# Recognition of a DUF3024 protein by a helical minibinder

The target, a DUF3024 domain-containing protein from Alphaproteobacteria: MYDLRMLYDETVARIEAFDDANGGGVGSYKNKGSCHLYLLETEAPIARLKPTGNGDEVRLGYWSHRRKWEDIDDMGGVVMPLDDALEFIANEAIFWTWT

The starting binder, 78 residues long: MSIYEKSEELFNESDEELEIAKKKNSKELPILLLRYYILLDKIEHAMETAKKEDEEMLRKIYDIAFERYEEIKEILDQ

Modelled complex:
Amino acid sequence: MYDLRMLYDETVARIEAFDDANGGGVGSYKNKGSCHLYLLETEAPIARLKPTGNGDEVRLGYWSHRRKWEDIDDMGGVVMPLDDALEFIANEAIFWTWT
Amino acid sequence: MSIYEKSEELFNESDEELEIAKKKNSKELPILLLRYYILLDKIEHAMETAKKEDEEMLRKIYDIAFERYEEIKEILDQ
């Protein structure tokens, strides 16, 4: 049985390494089985990454206008390997526009 | 930059990318669908906090963005 705490700690470490490689400025924290990204300067939410338990796959969530974290309900949800999710978030202006 | 200006800029960039993706029959259409999905939420938020004149312009952008979102869904459903 895999240790879920070790999976989330590894995920946070990979997020931090990615951020350091891309100039820094992103914080992360674990909450209720998810890793949450936020902008250090403003504390504005960026994205949520929830490990699925299948390898390094994560489910992508966003901070909605209802002031809560939501998954994308369309297309059966958005799931991808962690590195792909980080690259997607980094390159998509939509995650950064109001931060 | 105002919240309206940020919304308009992101919409314009997305619209340009969509036109390119449609011409190339690009596999980036699912990525654009995700962007429009989130963009509609962000514009809704902007309208809640905007001045009355900005709200009207944001609503126009919202309606067009919704049309683009639905258009991408129809393309992908085929």

The target offers a hydrophobic surface built from strands (L60, Y62, V78), helices (F88, I94, F95) and loops (I72, W98), alongside the polar H65, R66, D74 and E92. The binder lays helix 2 across it, flanked by helices 1 and 3.

Nothing here rests on binding measurements; every structure and effect is predicted. Each mutant derives from the incumbent, the best design so far, and all mutations are in the binder.

## The acidic rim and the hydrophobic floor

The first mutant combines E17K, in helix 1, with I31K, in helix 2. E17 has no steady partner, while I31 rests on target F88. What follows for predicted binding is enhancement, and the mutant becomes the incumbent. K17 forms a salt bridge with target E92, and K31 lies against target M80 and F88. Both lysines plausibly suit this acidic rim, though their contributions cannot be separated.

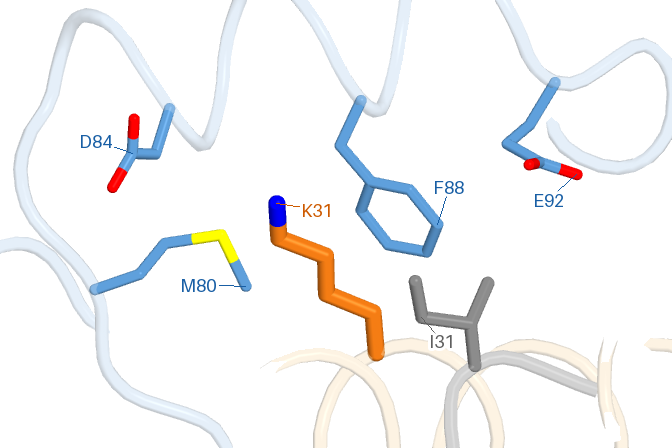
I31K near target M80, D84, F88 and E92, with the old side chain gray, the new one orange and target residues blue. Each close-up shows one of several predicted models, with close polar atoms joined by dashes; the text counts only contacts that most of the models share.

L10Y and L34E replace leucines that touch, respectively, target W98 and a floor formed by target L60, I72, V78 and F95. Set against the incumbent, this mutant is far inferior in predicted binding. No reliable complex emerges. Burying a carboxylate among hydrophobic groups is the likely cost, although L10Y may contribute.

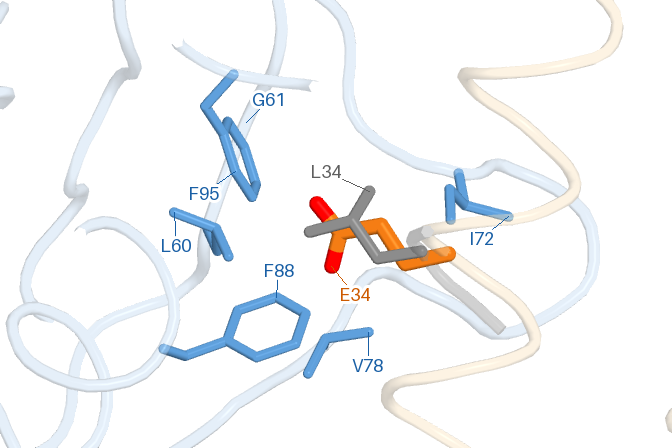
L34E with target L60, I72, V78, F88 and F95.

## Helix 2 and the H65 loop

P30Y and H45T alter a proline that grazes target V78 and a histidine lying against target H65. The thing to know about this pair is that it weakens the modelled interaction. Y30 reaches target M75 and T45 still meets H65, but binder D41, E44 and E48 lose polar links to the H65–R66 loop. Either mutation might shift the helix enough to explain this.

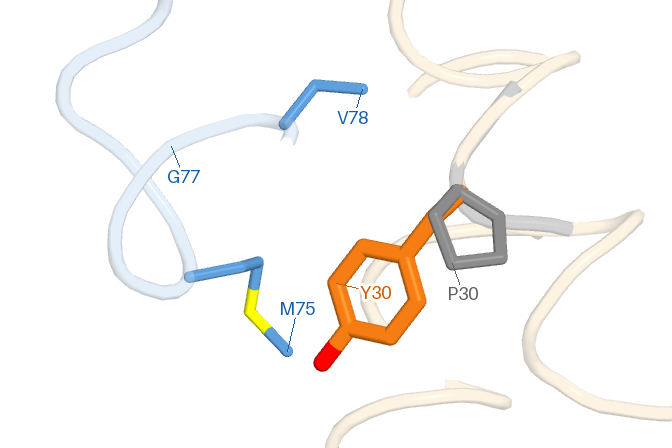
P30Y with target M75, G77 and V78.

H45Y alone exchanges the ring beside target H65 for a larger one. There is no net effect on computed binding. Tyrosine keeps the contact, suggesting that either ring serves.

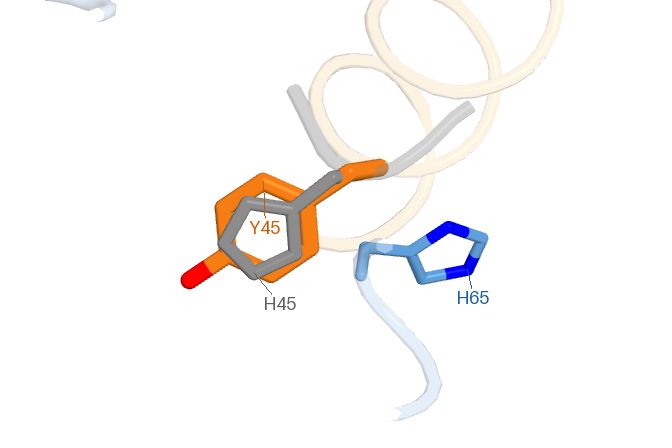
H45Y beside target H65.

E48K reverses the charge of a residue hydrogen-bonded to target H65. Mutant and incumbent are indistinguishable in predicted binding. Lysine also bonds to H65, probably because histidine can both donate and accept.

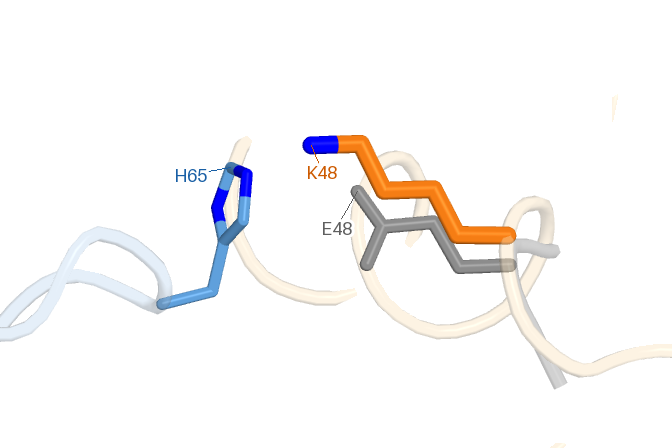
E48K beside target H65.

## The aromatic center and its margins

P30W and I38W place tryptophans at the proline near target V78 and at the isoleucine nestled among target Y62, I94 and F95. Together they are predicted to weaken the interaction greatly, and the binder finds no dependable placement. Crowding at the enclosed position 38 is plausible, but W30 may share the blame.

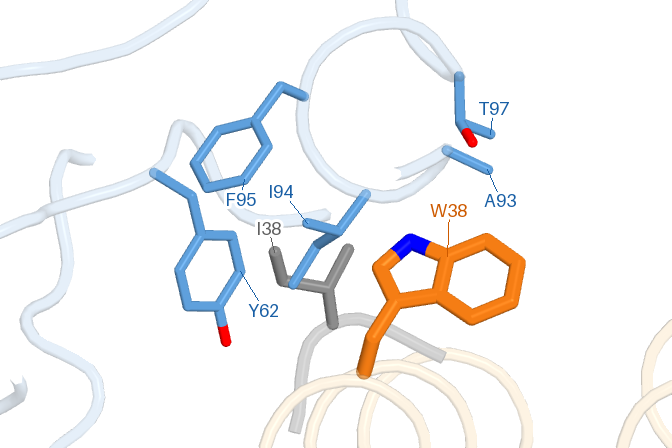
I38W among target Y62, A93, I94, F95 and T97.

L10E puts a charge in place of the helix 1 leucine touching target W98. No net change in modelled binding follows. Glutamate still leans on W98, presumably with its carboxylate in water. This tolerance strengthens the suspicion against L34E in the earlier pair.

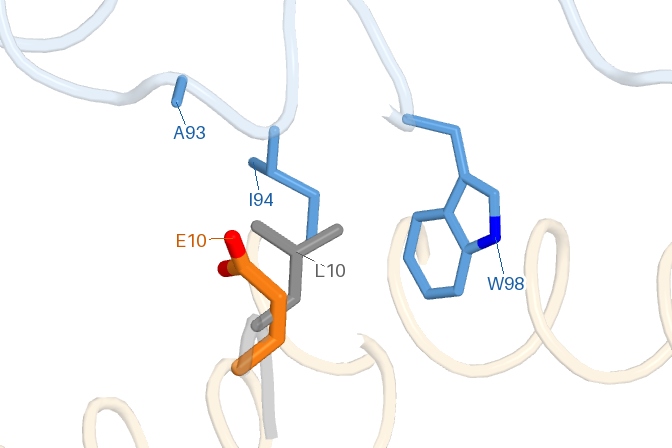
L10E near target A93, I94 and W98.

L10M offers target W98 a more flexible neighbor than that leucine. Compared with the incumbent, predicted binding is about equal. Methionine reaches target I94 too, but extra contact at this margin seems to matter little.

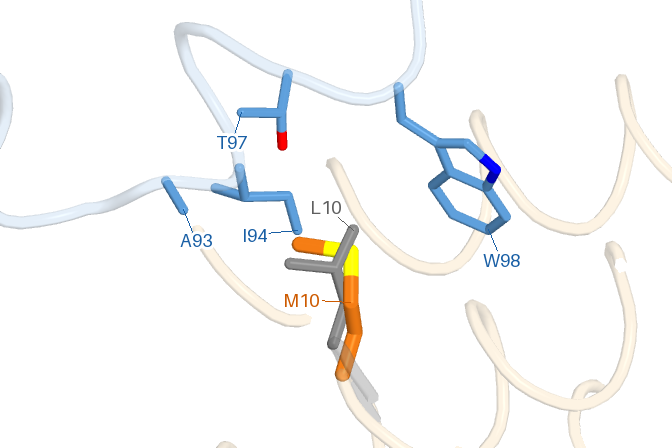
L10M near target A93, I94, T97 and W98.

L76M changes a helix 3 leucine resting on target M75. It leaves the computed interaction essentially alone. Methionine preserves the contact, as befits a conservative exchange.

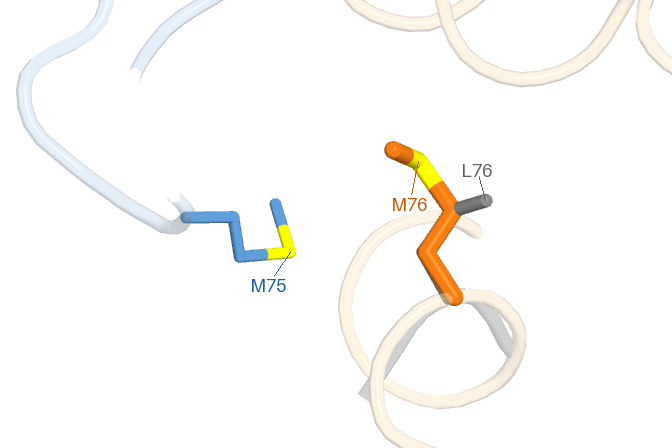
L76M beside target M75.

## The polar network and neighboring pockets

L33N, D41S and E48A arrive together. L33 touches target I72, and E48 bonds to target H65. D41 lies against target Y62 and S64, hydrogen-bonds to the side chain and backbone of H65, and pairs with R66. The predicted consequence is impaired binding, with no trustworthy arrangement of the complex. Serine is short and uncharged, so probably cannot sustain aspartate's network, but no mutant isolates that loss.

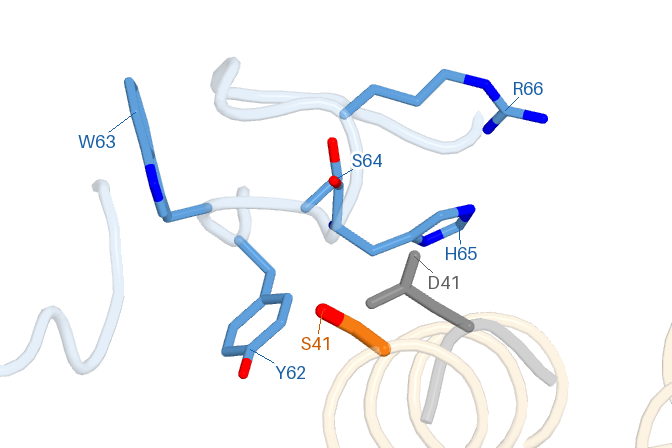
D41S with target Y62, S64, H65 and R66.

P30V and L34Y change the proline skimming target V78 and the leucine on the hydrophobic floor. Beside the incumbent, the mutant's modelled binding is indistinguishable. V30 settles on V78, while Y34 adds contact with target F88 and a hydrogen bond to the backbone of target Y62. The bridge from binder K17 to target E92 disappears, perhaps offsetting these gains. The floor apparently accepts a large, mostly nonpolar ring.

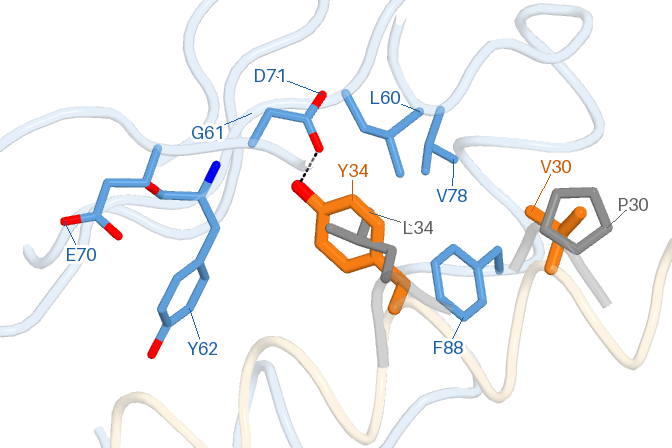
L34Y and P30V with target L60, Y62, V78 and F88.

K42R replaces a lysine that bonds to target Y62 and touches I94 and W98. The mutation is expected to leave the interaction much as it was. Arginine stays on W98 and bonds to the backbone of target W63 and I94, seemingly an even trade.

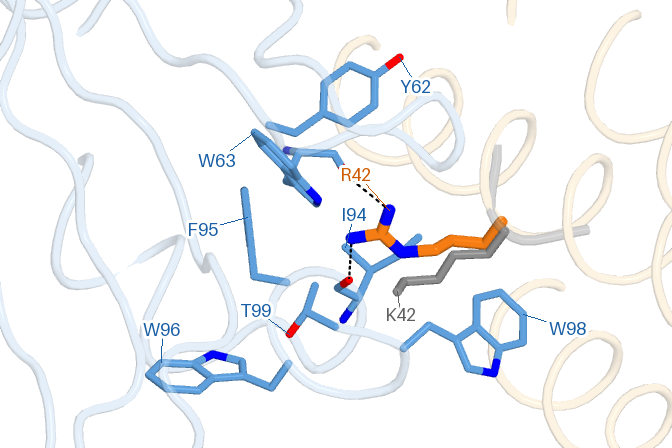
K42R with target Y62, W63, I94 and W98.

## The patch between F88 and I94

R35V removes a helix 2 arginine that contacts target I94 and forms a salt bridge with target E92. A large enhancement of predicted binding follows, making this the incumbent. Valine fits against target F88, E92 and I94. A compact hydrophobic group probably covers this patch better than a long, charged one, while binder K17 remains available to E92.

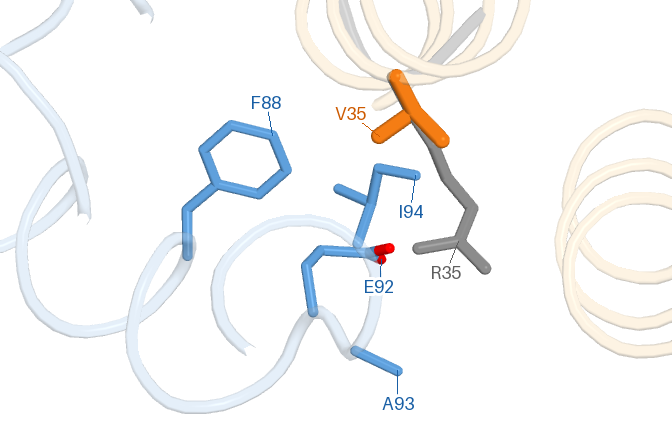
R35V with target F88, E92, A93 and I94.

K31A and V35K alter the lysine on target M80 and F88 and the newly installed valine. Against the incumbent, computed binding is far inferior. K35 forms a salt bridge with target E92 but misses F88 and I94, and A31 loses M80. Both mutations thin the nonpolar packing, and the bridge seems poor compensation.

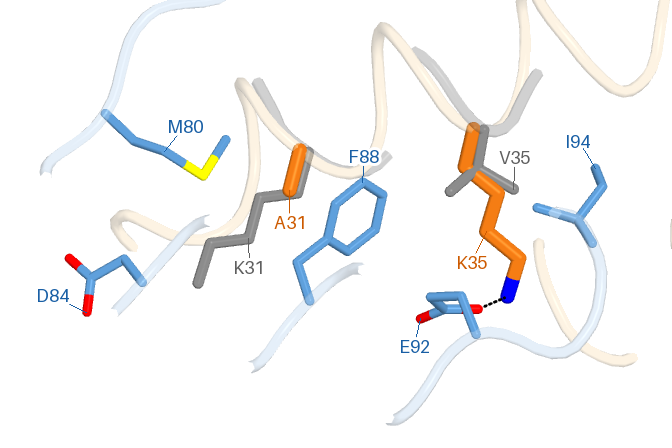
V35K and K31A with target M80, F88, E92 and I94.

## Around Y62, W98 and D74

Y37A truncates a helix 2 tyrosine lying on target Y62 and I72. This strengthens the predicted interaction, and the mutant becomes the incumbent. Alanine retains I72, and binder L34 now reaches Y62. Removing the ring may let the helix seat better; alanine also favors helical structure.

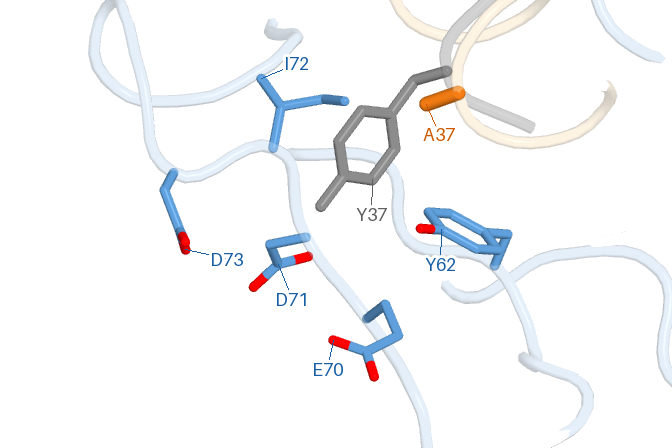
Y37A with target Y62, E70 and I72.

I38M, K42L and H45Y change successive turns of helix 2, where I38 contacts target Y62, I94 and F95, K42 touches W98, and H45 meets H65. Modelled binding is enhanced, and all three are carried forward. M38 keeps isoleucine's partners, L42 moves onto target T97, and Y45 spans H65 and W98. A more continuous nonpolar face may be responsible. H45Y was neutral alone in an earlier background, so the gain probably involves its companions.

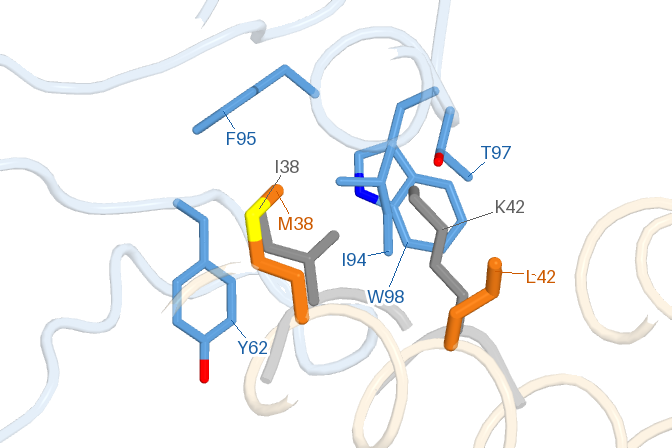
I38M and K42L with target Y62, I94, F95, T97 and W98.

A50G changes a loop residue without a steady target contact, and Y69F removes a helix 3 hydroxyl bonded to target D74. Predicted binding matches the incumbent's, so neither is kept. G50 remains unengaged and F69 only brushes target I72. The lost bond seems dispensable, though a new bridge from binder E48 to target R66 may compensate.

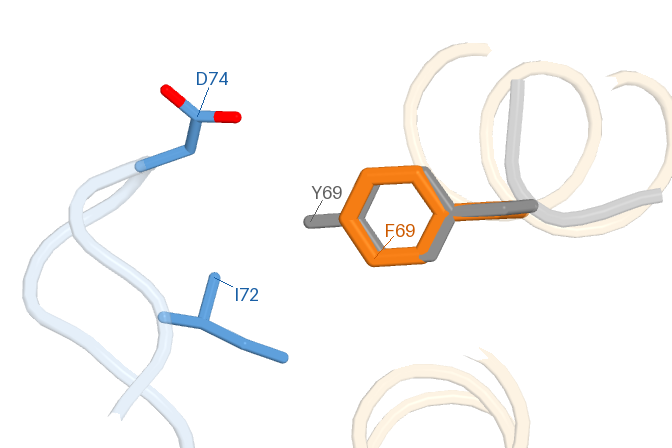
Y69F near target I72 and D74.

## What the target asks of a binder

The best design carries E17K, I31K, R35V, Y37A, I38M, K42L and H45Y, and is predicted to bind far better than the starting binder.

Its sequence: MSIYEKSEELFNESDEKLEIAKKKNSKELPKLLLVYAMLLDLIEYAMETAKKEDEEMLRKIYDIAFERYEEIKEILDQ

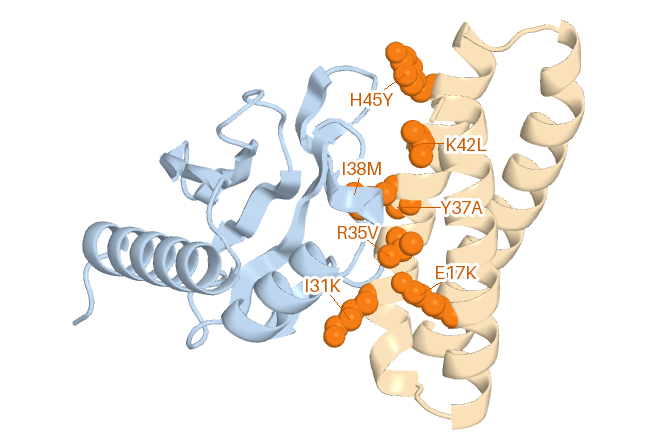
The final complex, with the target pale blue, the binder pale orange and side chains that differ from the start as orange spheres.

The predictions favor a largely hydrophobic face on binder helix 2: leucine or tyrosine at 34 over the target's floor, compact valine at 35 beside target F88, and small alanine at 37. Methionine at 38, leucine at 42 and tyrosine at 45 are favored as a group, covering target Y62, I94, F95, T97 and W98. At the polar edges, the models support keeping binder D41 against the target's H65 loop, and the lysines at 17 and 31 near target E92 and F88. Binder positions 10, 48 and 76 accept the single substitutions tried.

The clearest thing to avoid is a long basic residue at 35, even one that makes a salt bridge. Charge at 34, tryptophan at 38, bulky rings at 30 and the loss of D41 also look unfavorable, although each appears only alongside other mutations.